# Exploring an antibody interface with an alpha/beta hydrolase

The target is an alpha/beta hydrolase from uncultured Campylobacter sp.

Target sequence, possibly a single domain: MQKSAIEIRGIPAAVWGSRSERVYIYAHGQCGSKEDAELLASVVCKQGRQVISFDLPGHGQRRHEPASYDPRRAILEFREILSYAKKRWDEVALFAVSLGAWLGLQSFRDEKLSDCLFVSPILDMK

Starting antibody Fv, numbered sequentially along its heavy (H:) and light (L:) chains: VH: QVQLVQSGAEVKKPGSSVKVSCKAFGGNFRLYRISWVRQAPGQGLEWMGRIIARNGTTNYAQKFQGRVTLIADKSTNTAYMELSSLRSEDTAVYYCAGREPSKTRNRPYIWGQGTMVTVSS VL: DIQMTQSPSSLSASVGDRVTITCRASQGILPDTAWYQQKPEKAPKSLIYAASNLASGVPSRFSGSGSGTDFTLTISSLQPEDFATYYCQQDYDKLQTFGGGTKVEIK

Modelled complex:
């Protein structure tokens, strides 16, 4: 399975699968990284889809950044990822885990997505 | 197997509009992404825009934004490109190029034969 | 917009020569590059997709390589029917772009 490392406005990301018209944005949970998307990619890339995953602040290649979860800053980064995906793919969906699911819900509440899948979503953050 | 057949050559006056057709044979037209590309005499290929046949979603190159309109008619399996406010520099061969999604990866484009549009001054 | 810079703009070669054409993207585009052959007064024909995959019916003397920003099309042994203009294209963004073309002339 093809995996390509990229950077979106400073955000470390990975694109999984051969070029197609559909993509899942993968948002990892706490203690995760963009590499956690491998399992999703192994399933959906067989179906003519790609996955784009990215590291949240303090995770993966960003583990040396301040560990503070400012939701407003993270939401802006999610919107940068969505903007990038909409430039490349015809159909954009979300697959999000735990913290990533909460940030995805906040970031994409008014966006047209082809599908949304959540794993153990955090629905109430203080 | 998949074939795109375009309408015939046109001669137009400056300031007018042209509408070029591109009829698809074979495949599933509803799934097609159709791009339009032009080539002025002695020049390279210039991408103009694309349309998704199923839902009519378009993306246009900025140079043509406001002058080009792409249409897909699913009932006749035909795509159209309309270019308005024609100028002499719009003299070119206009191509449609289409593909449908694959379960694995994007397929190569299939090209129409081209339509010569001449804008006489 | 992603710009595709193609070189050379033209070349002359003999039958049997190895010919290499290059294309450089203004940013990284993964292997999302295609190559086309166009003969005079004909529509372009797809040769290569995803940087290195041959389209159906394309002779094996054609090959493509590259990723990131630098891409090549190679004709291992030039044949008389290969006299044409070649274009690269990025298939990375929905707003696609072509290189300027390379005219290959047979001596």
């Amino acid at each position: 399975m093809q995996k390509s490392a990229i950077e979106i406005r400073g955000i470390p990301a990975a694109v999984w699968g051969s070029r197609s018209e559909r993509v899942y944005i993968y948002a990892h949970g706490q203690c995760g990284s963009k590499e956690d998307a491998e399992l999703l990619a192994s399933v959906v890339c067989k179906q003519g889809r790609q996955v784009i995953s990215f590291d949240l602040p303090g995770h993966g290649q960003r583990r040396h950044e301040p560990a503070s979860y400012d939701p407003r800053r993270a939401i802006l980064e999610f919107r940068e990822i969505l903007s990038y995906a909409k430039k490349r793919w015809d159909e954009v969906a979300l697959f999000a885990v735990s913290l990533g699911a909460w940030l995805g819900l906040q970031s994409f509440r008014d966006e047209k997505l082809s599908d949304c899948l959540f794993v153990s979503p955090i629905l109430d953050m203080k | 197997q998949v074939q795109l057949v375009q309408s015939g050559a046109e001669v137009k006056k400056p300031g007018s509009s042209v509408k070029v057709s591109c009829k698809a044979f074979g495949g599933n037209f509803r799934l097609y992404r159709i791009s339009w590309v032009r080539q002025a005499p002695g020049q390279g290929l210039e991408w103009m825009g694309r349309i998704i046949a199923r839902n009519g979603t378009t993306n246009y190159a900025q140079k043509f934004q406001g002058r080009v309109t792409l249409i897909a008619d699913k009932s006749t399996n035909t795509a159209y490109m309309e270019l308005s406010s024609l100028r002499s520099e719009d003299t070119a061969v206009y191509y449609c190029a289409g593909r449908e999604p694959s379960k694995t990866r994007n397929r190569p484009y299939i090209w129409g034969q081209g339509t010569m549009v001449t804008v006489s001054s | 917009d992603i710009q595709m810079t193609q070189s050379p703009s033209s070349l002359s070669a003999s039958v049997g020569d190895r010919v290499t054409i290059t294309c450089r993207a203004s940013q990284g585009i993964l292997p999302d590059t295609a190559w086309y052959q166009q003969k005079p007064e004909k529509a372009p024909k797809s040769l290569i997709y995803a940087a290195s995959n041959l389209a159906s019916g394309v002779p094996s003397r054609f090959s493509g390589s590259g990723s990131g920003t630098d891409f090549t099309l190679t004709i291992s042994s030039l044949q008389p029917e290969d006299f044409a203009t070649y274009y690269c294209q990025q298939d990375y963004d929905k707003l696609q772009t072509f290189g300027g073309g390379t005219k290959v002339e047979i001596k």

Every structure here, and every gain, loss or lack of change, is estimated by computation rather than measured.

## CDR-H3 and the target's loops

What does K to T at position H:103 do?

The predicted effect is negative, so the starting design remains the incumbent, the best so far. Both residues make a backbone hydrogen bond to target G48, and H:R33 gains contact with target E21. These contacts do not explain the setback.

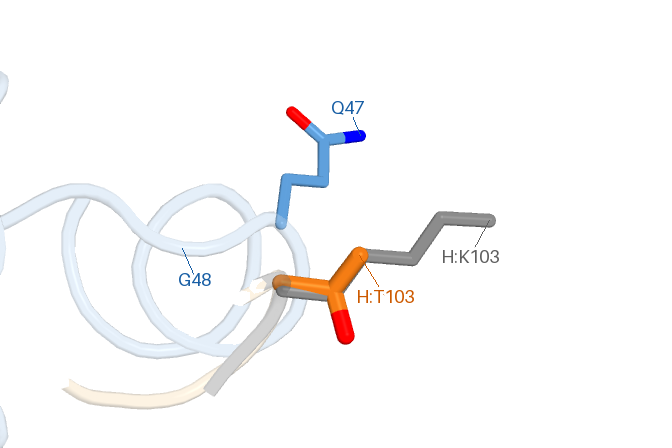
K to T at H:103 near target Q47 and G48, with the old side chain gray, the new one orange and target residues blue. Dashes in these pictures mark polar contacts in a single prediction; some don't hold up in repeat predictions, and the text doesn't count them.

How does a charge reversal, R to E at position H:105, fare?

Its predicted effect is neutral, and the incumbent stays. Glutamate still rests against target S18 but lacks arginine's hydrogen bond to it, suggesting that neither that bond nor the positive charge is essential.

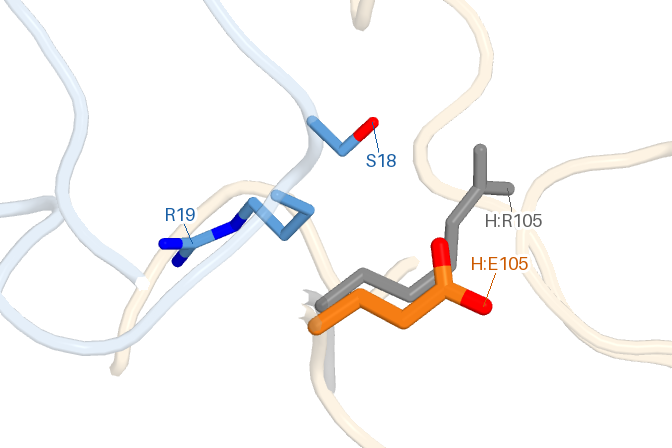
R to E at H:105, with target S18 and R19.

## Around target Y84 to E91

What follows from R to Y at position H:33, in CDR-H1?

This mutation has a negative predicted effect. Tyrosine touches target E21 and D90 and hydrogen-bonds to E91, but the salt bridge to D90 disappears. CDR-H3 also trades contacts, releasing target G48 and S18 while H:R107 engages R19 and E21. The gains apparently fail to cover the losses.

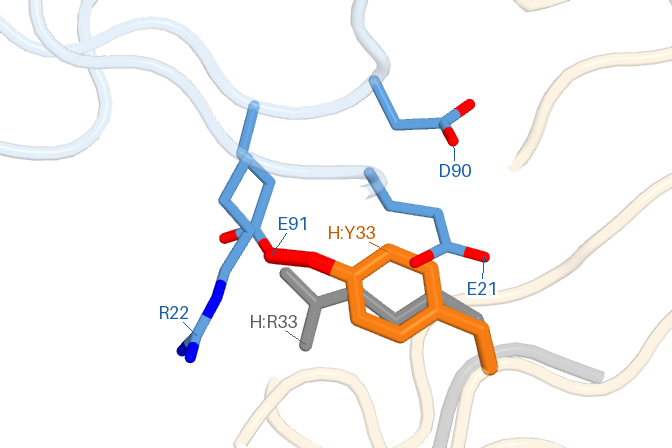
R to Y at H:33, with the old binder overlaid on the new pose beside target E21, R22, D90 and E91.

What about Y to D at position L:92, in CDR-L3?

The predicted effect is neutral, and the mutation is not kept. Tyrosine's packing against target Y84 and R88 goes, as do its hydrogen bonds to both. Aspartate keeps the backbone bond to target R19 and forms a salt bridge with R88, which may compensate.

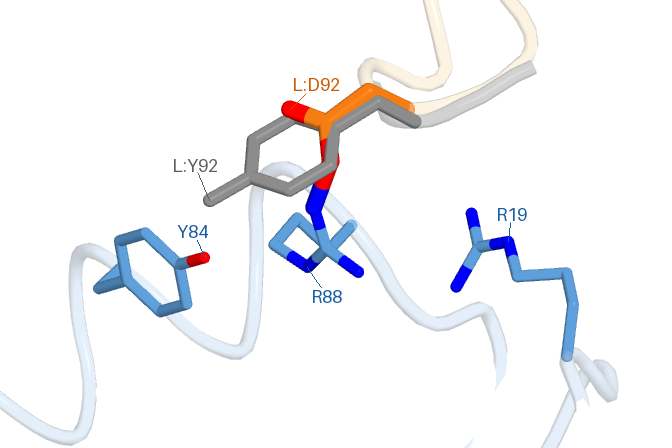
Y to D at L:92, with target R19, Y84 and R88.

How does the same loop respond to K to M at position L:94?

The predicted effect is strongly negative. Lysine lies along target K87 through D90 and hydrogen-bonds to the backbone at K86 and K87. The mutant cannot be placed reliably, so its contacts are unknown. Methionine has similar reach but no amino group, suggesting that the polar tip matters.

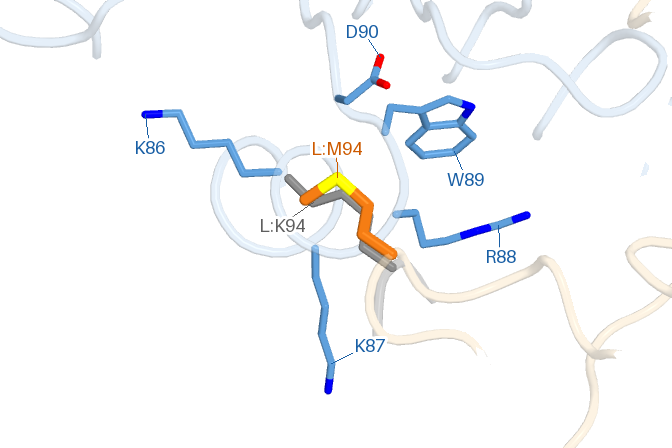
K to M at L:94, beside target K86 through D90.

What happens with R to N at position H:50, in CDR-H2?

A large negative effect is predicted. Arginine forms a salt bridge with target D90, whereas the mutant has no dependable binding geometry. Asparagine is probably too short, and lacks the charge, to take over.

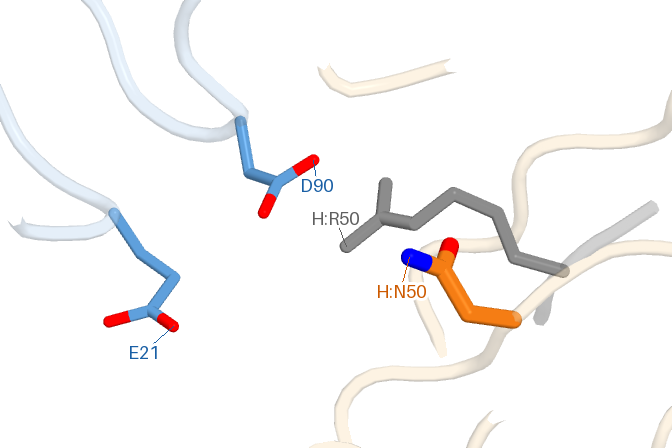
R to N at H:50, with target E21 and D90.

How does R to T at position H:33 compare with the incumbent?

It comes out negative in the prediction. Small, neutral threonine only grazes target D90, where arginine makes a salt bridge, and CDR-H3 loses contacts with target S18 and S20. As with tyrosine, the missing ion pair is a plausible cause.

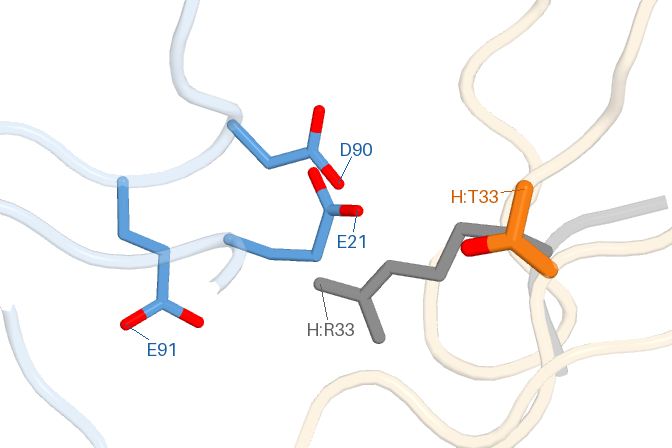
R to T at H:33, with target E21, D90 and E91.

## The target's acidic E21 and D90

What does P to W at position H:101 bring to CDR-H3?

The predicted effect is negative. Proline scarcely reaches target E21, while tryptophan presses against both E21 and R22. However, H:N106 loses its hold on E21, and H:R105 its hydrogen bond to target S18. The bulky ring may displace more useful polar contacts.

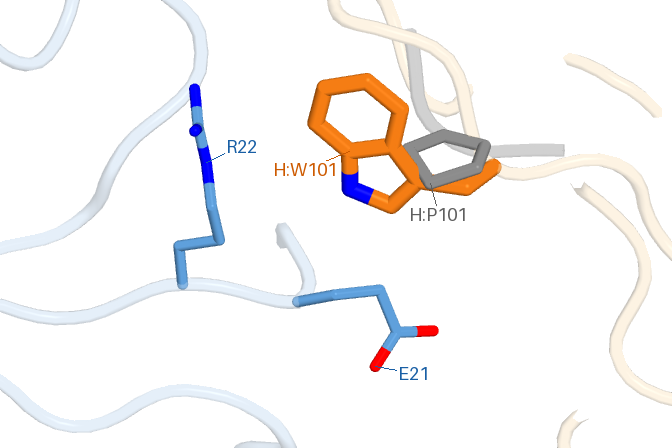
P to W at H:101, beside target E21 and R22.

What is the result of R to K at position H:33?

Here the predicted effect is strongly negative. Lysine preserves the charge, yet no trustworthy arrangement of the complex emerges. Taken with tyrosine and threonine, this suggests that pairing with target D90 depends on arginine's reach and broad hydrogen-bonding head.

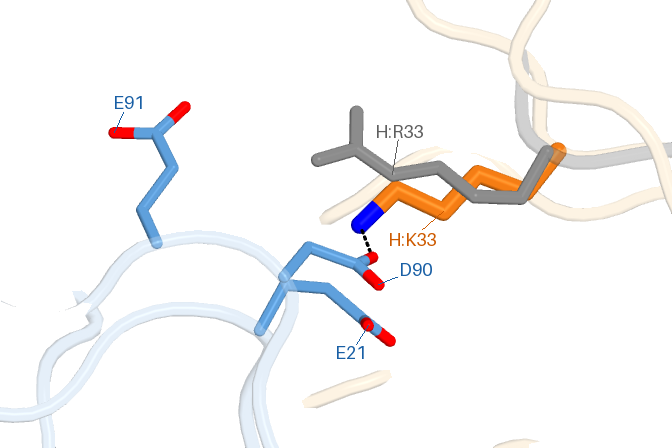
R to K at H:33, with target E21, D90 and E91.

## The light-chain loops and CDR-H2

How does D to T at position L:93 turn out?

The mutation's predicted effect is negative. Either residue only brushes target K87 and R88. Elsewhere, L:Y92 gains a hydrogen bond to R88, but H:N106 loses packing with target R19, and L:L30 with target S4 and V15. The cost may therefore be indirect.

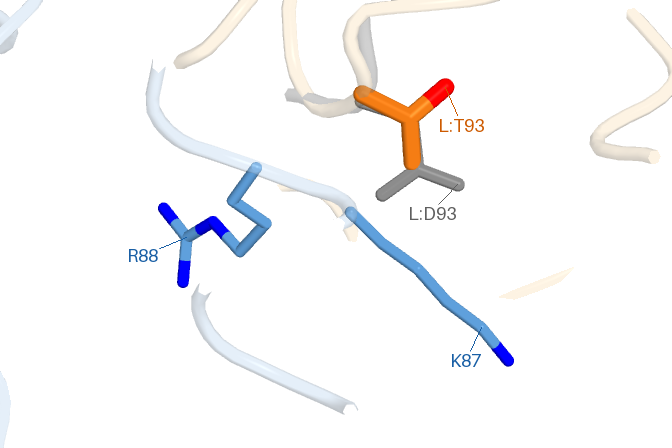
D to T at L:93, near target K87 and R88.

What does I to L at position H:52 do in CDR-H2?

A neutral effect is predicted, leaving the incumbent in place. Both isomers sit against target D90, so this position seems to tolerate different branching in a similarly sized nonpolar side chain.

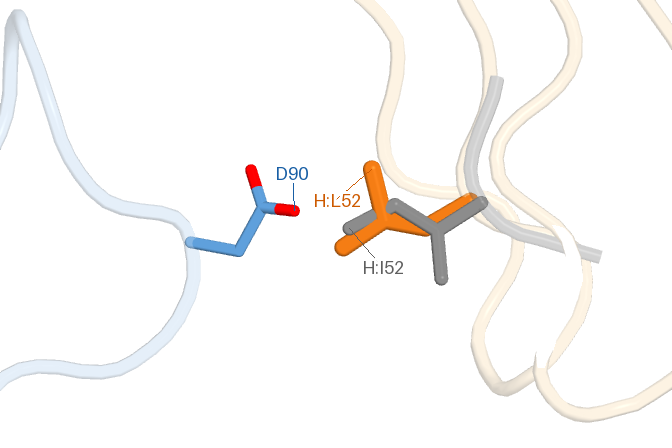
I to L at H:52, beside target D90.

What comes of Y to I at position L:92?

The predicted effect is negative, and large. Isoleucine retains the backbone bond to target R19 and contact with R88, but loses Y84 and the hydrogen bond to R88. Contacts with target S18 and S4 vanish elsewhere. Unlike aspartate, isoleucine offers no salt bridge in exchange for the ring, which may explain the difference.

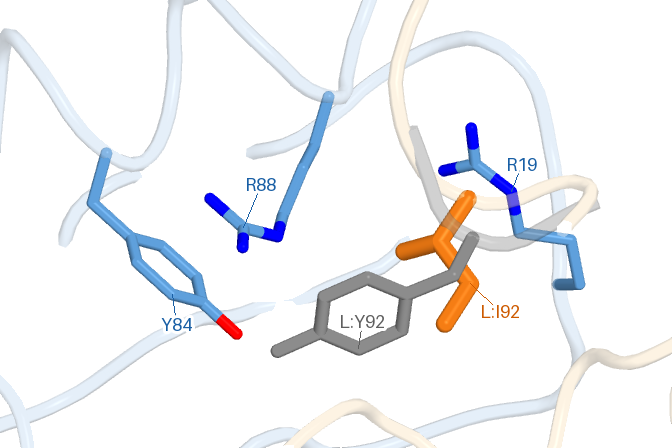
Y to I at L:92, with target R19, Y84 and R88.

And I to D at position H:52?

This mutant shows a strongly negative predicted effect and cannot be positioned with confidence. Isoleucine and leucine both lie against target D90, so aspartate would probably bring two repelling carboxylates together.

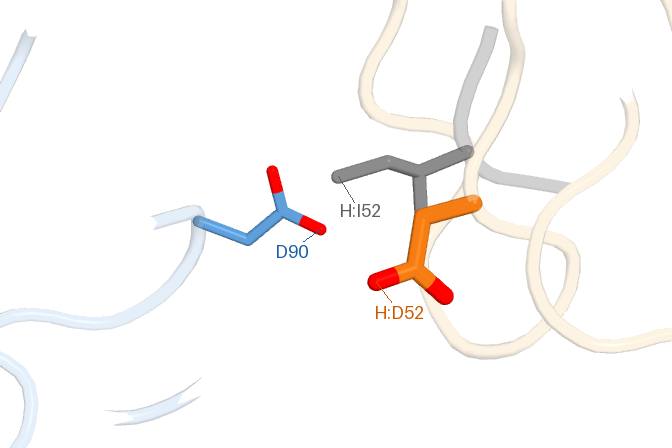
I to D at H:52, beside target D90.

How does CDR-L1 respond to L to I at position L:30?

The effect is predicted to be negative. Both side chains nestle against target S4, I6 and V15, a largely nonpolar patch, so local contacts offer no explanation. Farther away, H:R105 releases target S18, though that may not be the cause.

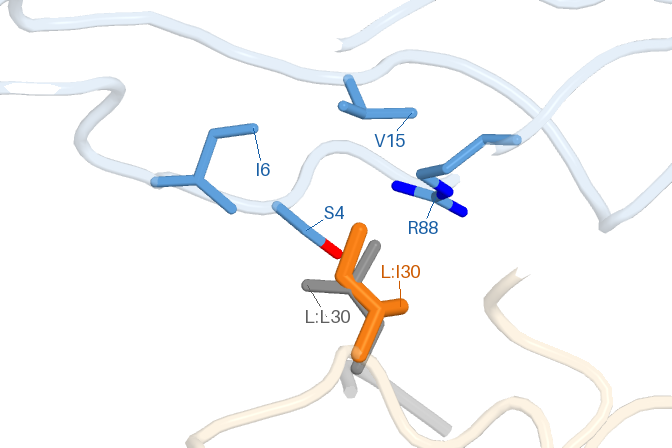
L to I at L:30, with target S4, I6, V15 and R88.

What happens with D to E at position L:93?

The predicted effect is positive, and this mutant becomes the incumbent. Glutamate, like aspartate, only skims target K87 and R88, so no new contact explains the gain. A longer acidic side chain might better complement these basic residues, which would also fit the decline with uncharged threonine.

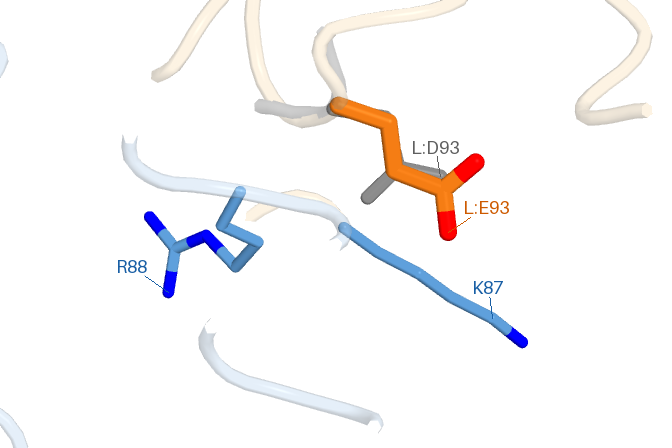
D to E at L:93, near target K87 and R88.

## The target loop from R19 to E21

With L:E93 in place, what does N to R at position H:106 do?

It has a positive predicted effect and joins the incumbent. Asparagine's hydrogen bond to target E21 gives way to a salt bridge. Arginine still touches target R19, bringing like charges close, while contact with S20 and the backbone bonds from H:106 and L:D91 to R19 disappear. The new ion pair plausibly outweighs these costs.

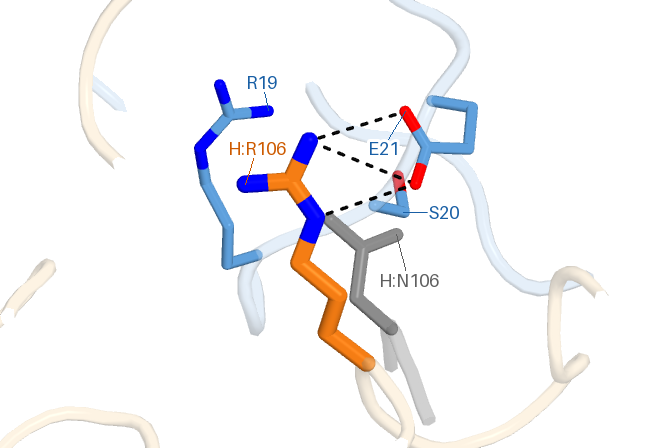
N to R at H:106, with target R19, S20 and E21.

## The whole interface

The best design combines D to E at position L:93 with N to R at position H:106. Against the start, the predicted effect is strongly positive, although the modelled interface is only moderately confident.

Its sequence: VH: QVQLVQSGAEVKKPGSSVKVSCKAFGGNFRLYRISWVRQAPGQGLEWMGRIIARNGTTNYAQKFQGRVTLIADKSTNTAYMELSSLRSEDTAVYYCAGREPSKTRRRPYIWGQGTMVTVSS VL: DIQMTQSPSSLSASVGDRVTITCRASQGILPDTAWYQQKPEKAPKSLIYAASNLASGVPSRFSGSGSGTDFTLTISSLQPEDFATYYCQQDYEKLQTFGGGTKVEIK

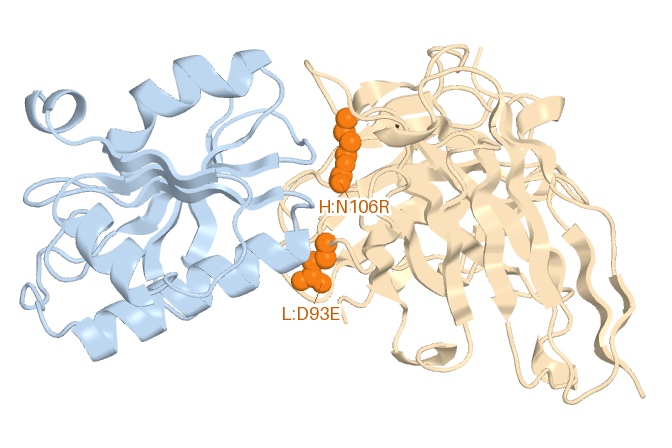
The final complex, with the target pale blue, the binder pale orange and the mutated side chains as orange spheres.

What does this target want from a binder?

The predictions favor arginines facing its acidic residues: H:R33 and H:R50 at D90, H:R54 at E91, and H:R99 and H:R106 at E21. Beside target D90, H:52 suits a nonpolar isoleucine or leucine.

On the light chain, they favor acids near target R19, K87 and R88, with L:D32 forming salt bridges and glutamate preferred at L:93. They also favor lysine at L:94 along the target backbone, tyrosine or aspartate at L:92, and leucine at L:30 against target S4 and I6.

They argue against replacing H:R33, even with lysine, and against removing the charge at H:50, L:93 or L:94. Aspartate at H:52, tryptophan at H:101, threonine at H:103 and isoleucine at L:30 or L:92 are also disfavored.